Side-chain swaps in a minibinder against immunity protein Imm1

The binder covers a face of the bacterial immunity protein Imm1 built from strands and their adjoining loops, where aromatic and aliphatic side chains lie among many acidic ones. The starting design, a 64-residue minibinder, lays helix 1 across this face and meets the loops with helix 2. Every structure and binding outcome described here is computed, not measured.

Target sequence: MIVYEFNGKKECNNLIELQEVLKHRSKGNSNEFELRTELEYPFLTILIKEELACVHYFKDENDCGHYAYTDNNGLEEEYVIFNIGSENAESEISKELVIPVEQAYIAAIDFFETCEMSKRMKWFEL

Starting binder: MDELLKRYRIILLAFRIKLRYIARAAEDGGMSPDEFAYRVAAFQELYYPLYRSLLREYEREERQ

Predicted complex (target, then binder):
């Protein structure tokens, strides 16, 4: 599996390598991961800022996207600032789309094993 | 209005993520400019019904 992050691409041949890469952080305790198979689809993306994450899944070319979500993430602010596209580019993401980073790791592990959305969390389809 | 704007931003974020994915695939795979333009247009068409639905809701609220 190929994993892109702010600091380039990495090849992950097992879960140990995947989990090590997913702990990489850049400026502002942030990163953006894109998990790719040998096929163009499906793919998974993970935005991380400190202890928070935002996760997308795209099943195929016709999928507008799926978001992982949780019923209660404990956030008081309406928006959370993430770095999107580069470590220097900040953007606001609605709190409804934000999950604990631990759930993002679960989503990544299950995607590595099955190429599917993790059944251990909720997903919202656009 | 705030809820409609929030829903628009949710759709826009997914579009930006998918577009960047395709742009990276194009760079890695040597995709021609014509093929890239075609795929971007297809992505815009894919998301258009979602935006149109929001526009219809906005127009309905304005009548009230």
């Amino acid at each position: 599996m190929i994993v892109y992050e702010f600091n380039g691409k990495k090849e992950c041949n097992n879960l140990i390598e995947l989990q090590e890469v997913l702990k990489h952080r850049s400026k502002g305790n942030s990163n953006e991961f894109e998990l790719r198979t040998e096929l163009e689809y499906p793919f998974l993306t993970i935005l991380i800022k400190e202890e928070l994450a935002c996760v997308h899944y795209f099943k195929d070319e016709n999928d507008c996207g799926h978001y992982a979500y949780t019923d209660n993430n404990g956030l008081e602010e309406e928006y959370v600032i993430f770095n999107i596209g580069s470590e220097n580019a900040e953007s606001e993401i609605s709190k409804e789309l934000v999950i604990p980073v631990e759930q993002a790791y679960i989503a990544a592990i299950d995607f590595f094993e099955t190429c599917e959305m993790s059944k251990r969390m909720k997903w919202f389809e656009l | 209005m705030d809820e409609l704007l929030k829903r628009y931003r949710i759709i826009l974020l997914a579009f930006r993520i998918k577009l960047r994915y395709i742009a990276r695939a194009a760079e890695d795979g040597g995709m021609s400019p014509d093929e890239f333009a075609y795929r971007v247009a297809a992505f815009q068409e894919l998301y258009y019904p979602l935006y149109r639905s929001l526009l219809r809701e906005y127009e309905r609220e304005e009548r009230q």

Each variant is made from the baseline, the best design so far, and its swaps are kept only if predicted binding improves. Swapped residues always belong to the binder.

1. Isoleucine in place of Leu46 is paired with tryptophan in place of Tyr47, both in helix 2. Leu46 touches target Asn62 and Cys64, while Tyr47 rests on Cys64 and hydrogen-bonds to its backbone. Against the target, this form is predicted to perform worse than the baseline. Ile46 keeps both partners, but Trp47 loses the hydrogen bond, suggesting a role for the tyrosine hydroxyl.

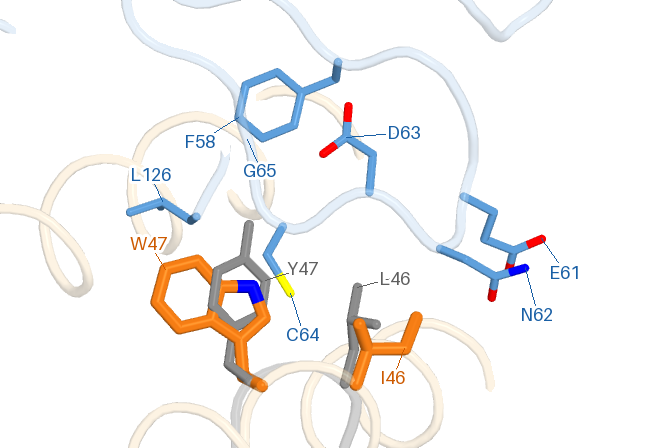
Ile46 and Trp47 near target Asn62 and Cys64, with old side chains gray, new ones orange and target residues blue. In every panel, a dashed line is a polar contact in that particular model; a bond that most other predictions lack is treated as absent in the text.

2. Helix 1 takes glutamate in place of Arg16, which grazes target Ile84 and Ser91, and histidine in place of Arg24, which touches target Tyr4 and forms a salt bridge with Glu34. Computationally, this binder binds comparably to the baseline. Glu16 has no lasting contact. His24 keeps Tyr4 and hydrogen-bonds to Glu34, which may compensate for the lost bridge.

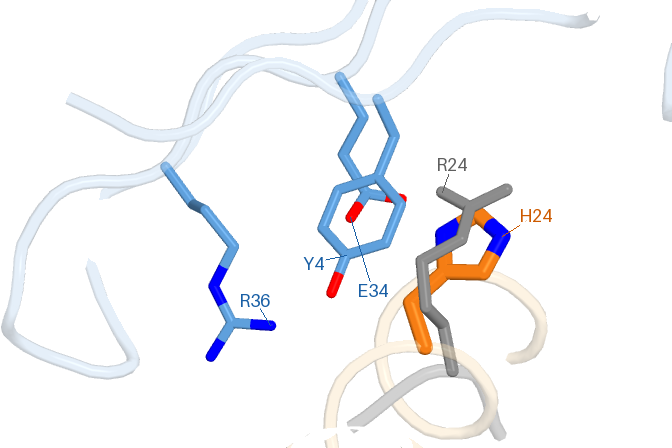
Histidine in place of Arg24, beside target Tyr4, Glu34 and Arg36.

3. This variant has histidine in place of Tyr21 and lysine in place of Gly29, both in helix 1. Tyr21 contacts target Glu34, Arg36, Glu40 and Phe43 and hydrogen-bonds to the Glu40 backbone; Gly29 has no regular partner. Predicted affinity improves, and both swaps enter the baseline. His21 keeps the backbone bond, adds a hydrogen bond to Glu34 and reaches target Tyr41. Lys29 stays free, so the smaller, more polar ring is the likelier cause, though it is not tested alone.

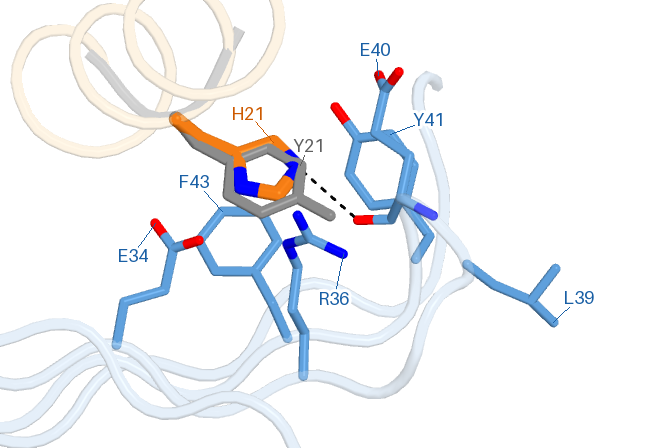
Histidine in place of Tyr21, among target Glu34, Glu40, Tyr41 and Phe43.

4. Valine in place of Ile10 accompanies lysine in place of Tyr47. Ile10, in helix 1, lies against target Tyr67, Ser94 and Leu97, and Tyr47 holds target Cys64. Relative to the baseline, the pair is predicted to be detrimental to binding. Val10 loses Ser94 and Lys47 lets go of the target, so either the shorter side chain or the missing tyrosine could be responsible.

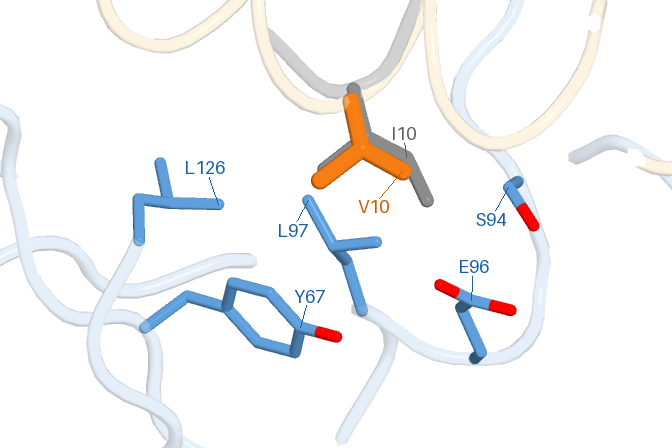
Valine in place of Ile10, near target Tyr67, Ser94 and Leu97.

5. Helix 1 receives methionine in place of Leu13, which touches target His56 and Ile93, and valine in place of Ile17, which touches target Thr45, His56 and Phe58. What these swaps produce in the model is essentially unaltered binding. Met13 exchanges His56 for target Ile84 and Leu97, and Val17 keeps the same partners. These strands appear to tolerate modest changes among nonpolar side chains.

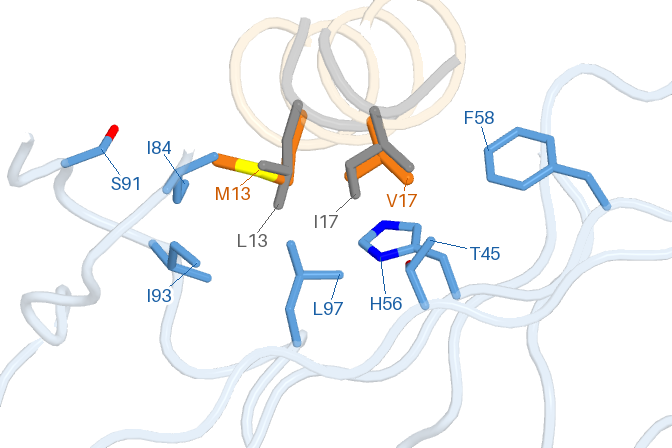
The Met13 and Val17 swaps, with target Thr45, His56, Phe58 and Ile93.

6. Tryptophan in place of Leu13 comes with phenylalanine in place of Asp28. Leu13 meets target His56 and Ile93; Asp28, late in helix 1, hydrogen-bonds to target Tyr4 and pairs with Lys9 and Arg36. Relative to the baseline, the swaps seem to disfavor the modelled complex. Trp13 finds new neighbors, including target Leu47 and Ile84, but Phe28 only brushes Tyr4 and Lys9. The lost salt bridges may outweigh the added packing.

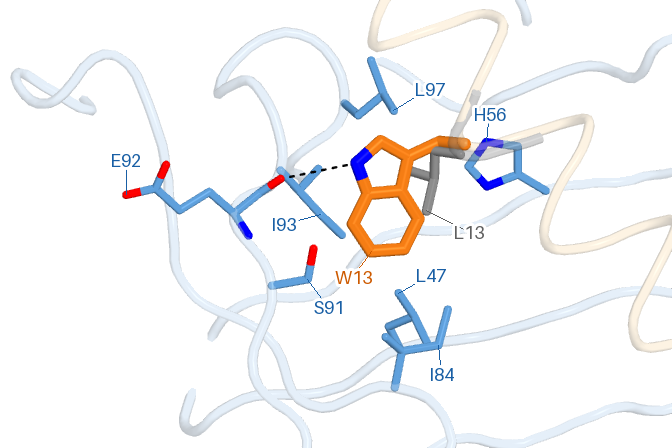
Tryptophan in place of Leu13, among target Leu47, Ile84, Glu92 and Ile93.

7. Helix 1 carries glycine in place of Ala14, alanine in place of Ile17 and histidine in place of Arg24. Ala14 skims the surface, Ile17 covers target Thr45, His56 and Phe58, and Arg24 now bridges to target Glu32 and Glu34. This form is predicted to perform worse than the baseline. Ala17 reaches only Phe58, and His24 trades the bridges for a hydrogen bond. Since His24 is tolerated in variant 2, lost packing at position 17 is the likelier cause.

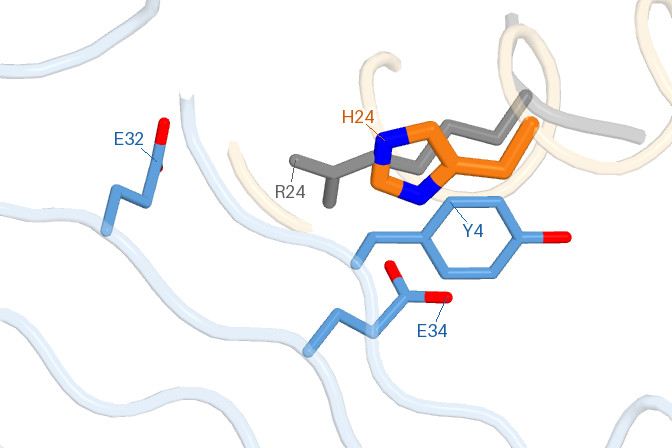
Histidine in place of Arg24, with target Tyr4, Glu32 and Glu34.

8. The swaps are leucine in place of Ile10, methionine in place of Ile17 and alanine in place of Arg20. The isoleucines sit by target Tyr67 and His56 respectively, while Arg20, also in helix 1, pairs with target Glu32 and touches Gly85. Computed binding is comparable to the baseline. Leu10 gains target Leu126, Met17 gains target Leu47, and Ala20 disengages. The salt bridge may be dispensable, or the new packing may offset its loss.

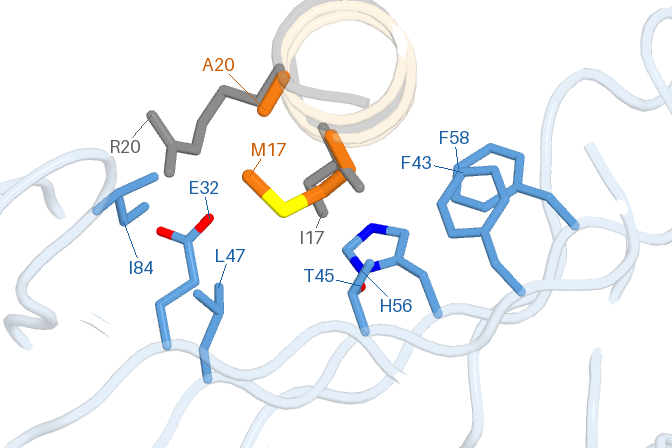
The Met17 and Ala20 swaps, near target Glu32, Leu47, His56 and Phe58.

9. Helix 2 takes lysine in place of Arg39, alanine in place of Tyr47 and methionine in place of Leu50. Arg39 pairs with target Glu40, Tyr47 bonds to target Cys64, and Leu50 touches Cys64 and Leu126. Predicted affinity worsens. Lys39 preserves the salt bridge, but Ala47 falls out of contact and Met50 loses Leu126. A looser hold around Cys64 would fit the other Tyr47 replacements.

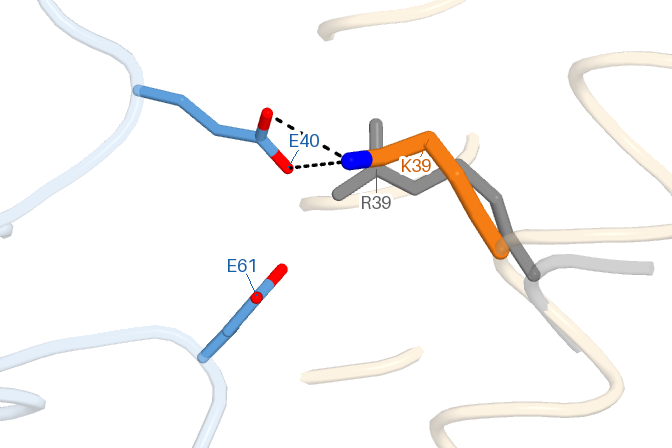
Lysine in place of Arg39, with target Glu40 and Glu61.

10. Leucine in place of Arg16 joins methionine in place of Arg20. In this baseline, Arg16 hydrogen-bonds to target Ser91 and Arg20 pairs with target Glu32. The swaps are expected to be neutral for binding. Leu16 finds no stable partner, and Met20 settles against target Ile84. Neither arginine's polar contact appears essential.

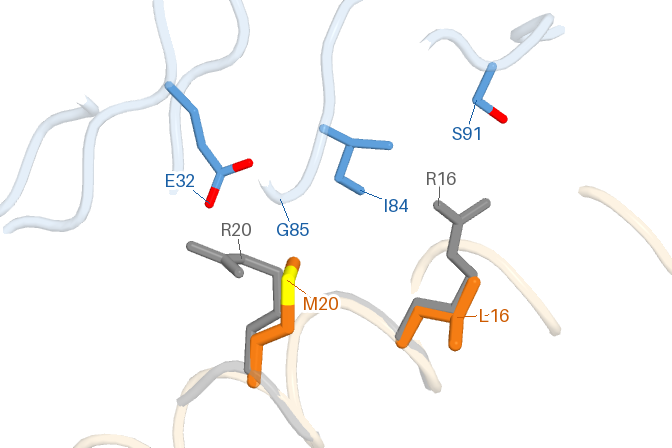
The Leu16 and Met20 swaps, near target Glu32, Ile84 and Ser91.

11. This variant combines glycine in place of Ala14, histidine in place of Arg24 and leucine in place of Ala25. Ala14 lies loosely near target Phe58 and Cys64, and Ala25 near target Glu40; Arg24 bridges to target Glu32 and Glu34. What the combination produces is tighter predicted binding, and it becomes the baseline. Gly14 stays marginal, His24 hydrogen-bonds to Glu34, and Leu25 extends from helix 1 onto Glu40. Comparison with variant 7 suggests that adding Leu25, retaining Ile17 or both make the difference.

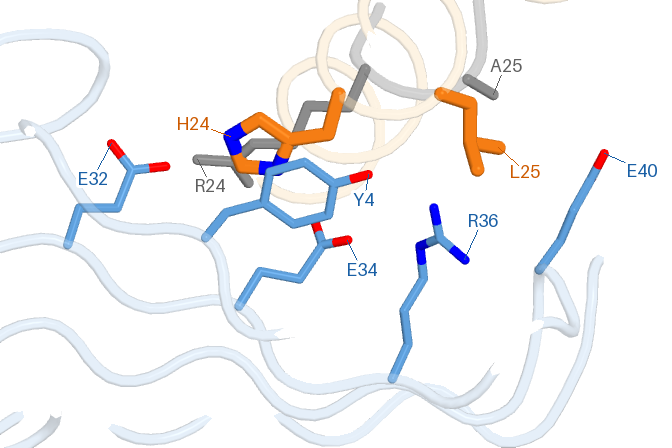
The His24 and Leu25 swaps, beside target Tyr4, Glu34 and Glu40.

12. Tyrosine in place of Lys18 is paired with lysine in place of Leu25. From helix 1, Lys18 lies along target Tyr41 and Phe58 and hydrogen-bonds to the backbone of Glu61 and Asp63; Leu25 touches target Glu40. Relative to the baseline, the pair seems to disfavor complex formation in the model. Tyr18 retains only Phe58, while Lys25 gains a salt bridge to Glu40. Losing the amine that bonds to the loop backbone probably costs more than the bridge returns.

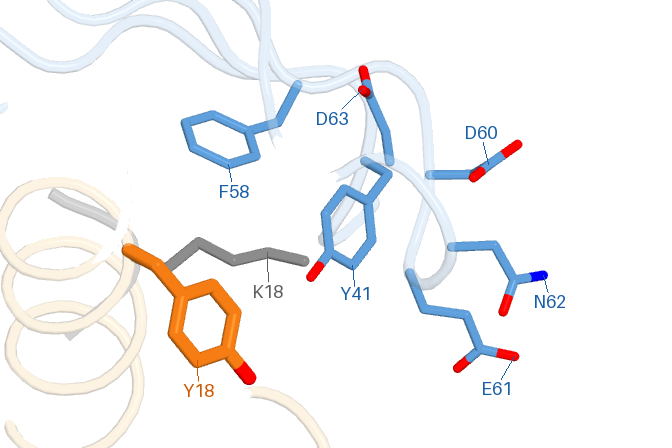
Tyrosine in place of Lys18, near target Tyr41, Phe58, Glu61 and Asp63.

13. Tyrosine in place of Ile10 comes with leucine in place of Ile22. Ile10 contacts target Tyr67, Ser94 and Leu97, whereas Ile22, in the same helix, has no persistent contact. This form is predicted to perform on a par with the baseline. Tyr10 leaves Ser94, reaches target Phe124 and Leu126, and hydrogen-bonds to Glu96. The contacts do not explain why this brings no gain.

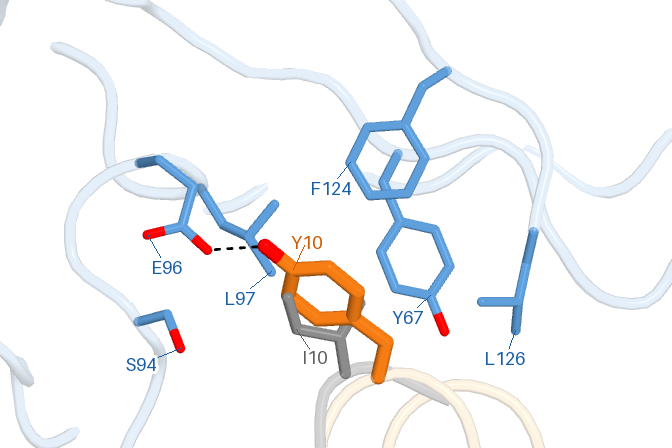
Tyrosine in place of Ile10, among target Tyr67, Glu96, Phe124 and Leu126.

14. Helix 1 receives tyrosine in place of Arg9, which touches target Tyr79 and pairs with Glu92, and histidine in place of Ile17, which covers target Thr45, His56 and Phe58. Computationally, the variant binds about as well as the baseline. Tyr9 loses both partners, while His17 keeps the isoleucine's and adds target Leu47. Filling the space at position 17 may matter more than strict hydrophobicity.

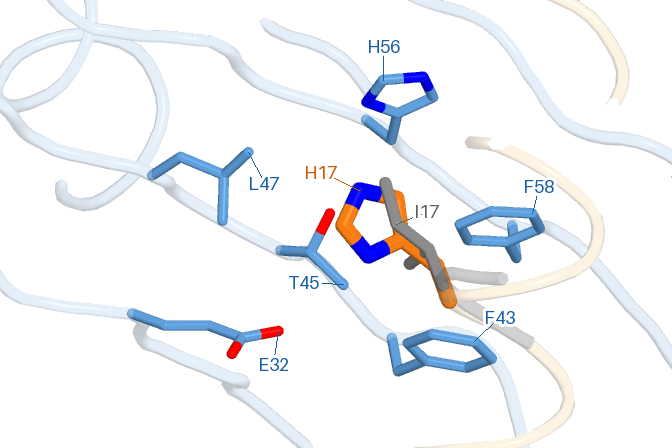
Histidine in place of Ile17, with target Thr45, Leu47, His56 and Phe58.

15. The swaps are tyrosine in place of Ile10, alanine in place of Ile17 and glutamate in place of Ser53. The isoleucines occupy their patches around target Tyr67 and His56; Ser53, in helix 2, is unengaged. Predicted affinity declines. Tyr10 again reaches target Phe124, Glu53 remains free, and Ala17 loses target Thr45 and His56. With Tyr10 tolerated in variant 13, the small alanine is the probable cause.

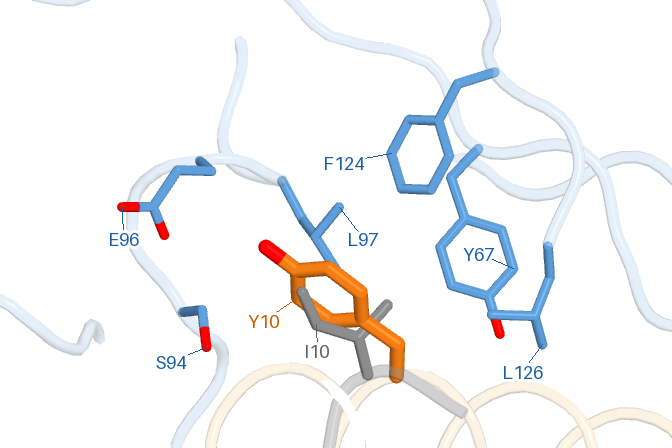
Tyrosine in place of Ile10, beside target Tyr67, Leu97 and Phe124.

16. Glutamate in place of Arg16 accompanies alanine in place of both Ile17 and Leu50. On the target, Arg16 bonds to Ser91, Ile17 covers Thr45, His56 and Phe58, and Leu50 meets Cys64 and Leu126. Relative to the baseline, the set is predicted to be severely detrimental to binding. Ala17 keeps only Phe58, and neither Glu16 nor Ala50 holds a contact. Removing nonpolar packing from both helices plausibly contributes.

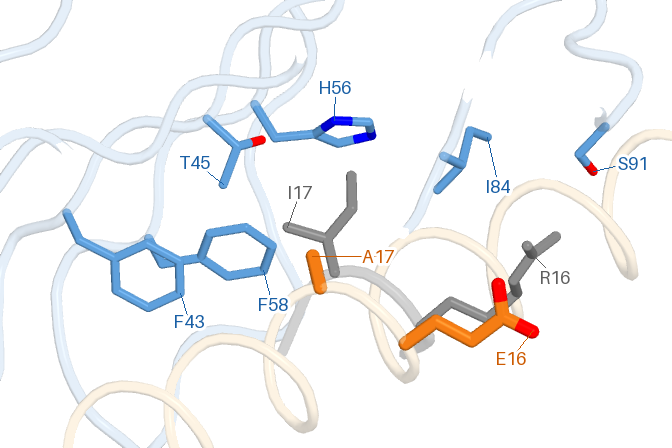
The Glu16 and Ala17 swaps, near target Thr45, His56, Phe58 and Ser91.

17. This variant has histidine in place of Lys18, tyrosine in place of His24 and isoleucine in place of Leu46. On the target, Lys18 bonds to the Glu61 and Asp63 backbone, His24 bonds to Glu34, and Leu46 touches Asn62 and Cys64. What these swaps produce is weaker predicted binding. His18 gains a hydrogen bond to target Tyr41 but loses the one to Glu61, Tyr24 loses the Glu34 bond, and Ile46 leaves Cys64. Any of these losses could contribute.

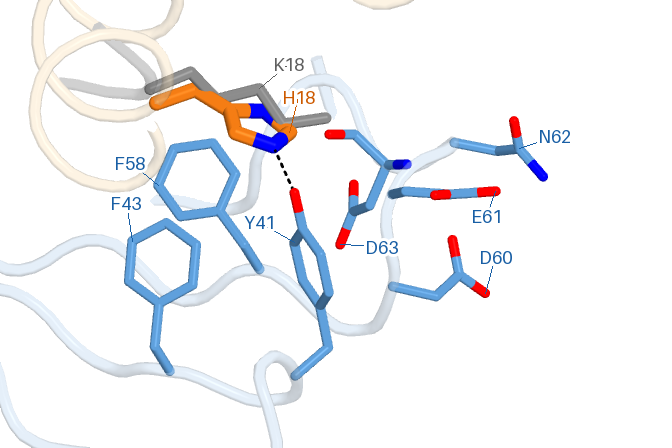
Histidine in place of Lys18, among target Tyr41, Phe58, Glu61 and Asp63.

18. Glutamine in place of Arg16, the partner of target Ser91, joins alanine in place of both Ile17 and Leu50, which sit by target His56 and Cys64 respectively. Relative to the baseline, the set seems to disfavor the modelled complex. Gln16 and Ala50 are unengaged, and Ala17 touches only target Phe58. The decline is smaller than in variant 16, which differs only in having Glu16. Negative charge near this acidic face may hurt once packing is weakened, although Glu16 is tolerated in variant 2.

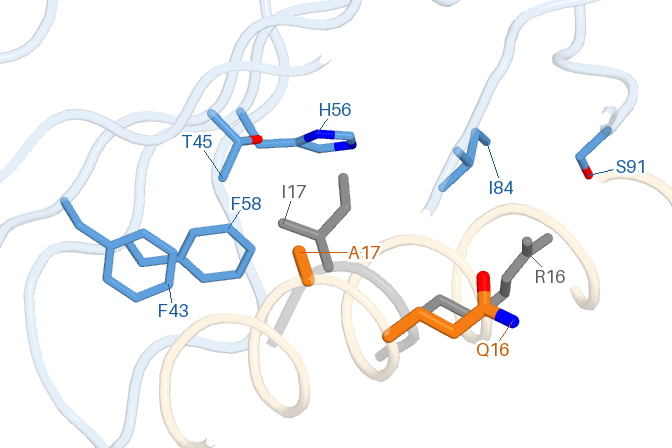
The Gln16 and Ala17 swaps, near target Thr45, His56, Phe58 and Ser91.

The best design overall is variant 11, which differs from the start by Gly14, His21, His24, Leu25 and Lys29. It is predicted to bind better than the starting design, and its interface is modelled with confidence.

Final binder: MDELLKRYRIILLGFRIKLRHIAHLAEDKGMSPDEFAYRVAAFQELYYPLYRSLLREYEREERQ

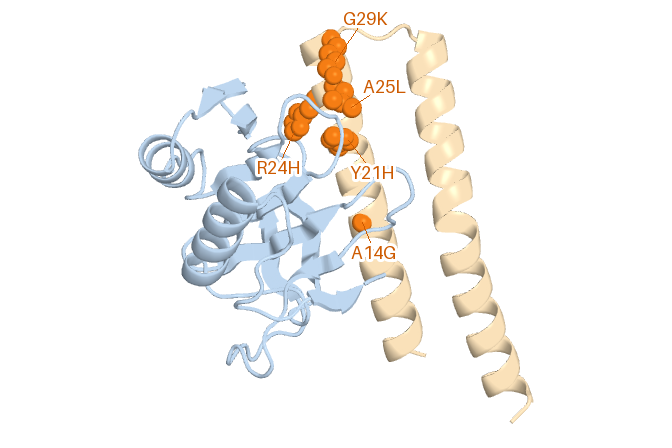
The final complex, with the target pale blue, the binder pale orange and side chains that differ from the start as orange spheres.

The predictions favor an interface carried by helix 1 and supported by helix 2, although individual roles are inferred from grouped swaps. Binder position 17 needs enough bulk to span target Thr45, His56 and Phe58: isoleucine, valine, methionine and histidine all do so. Position 18 suits lysine, which lies along aromatic rings and bonds to the loop backbone. Histidines at 21 and 24 hydrogen-bond to target Glu34, leucine at 25 covers target Glu40, and aspartate at 28 complements target Lys9 and Arg36. In helix 2, the preferred arrangement is Tyr47 bonded to the backbone of target Cys64, flanked by Leu46 and Leu50.

Binder positions 9, 10, 13, 16 and 20 accept some substitutions, but extra contacts alone do not ensure better predicted binding. The changes to avoid are alanine at 17, especially together with alanine at 50 and glutamate at 16, replacement of Lys18 or Tyr47, and the pairing of tryptophan at 13 with phenylalanine at 28.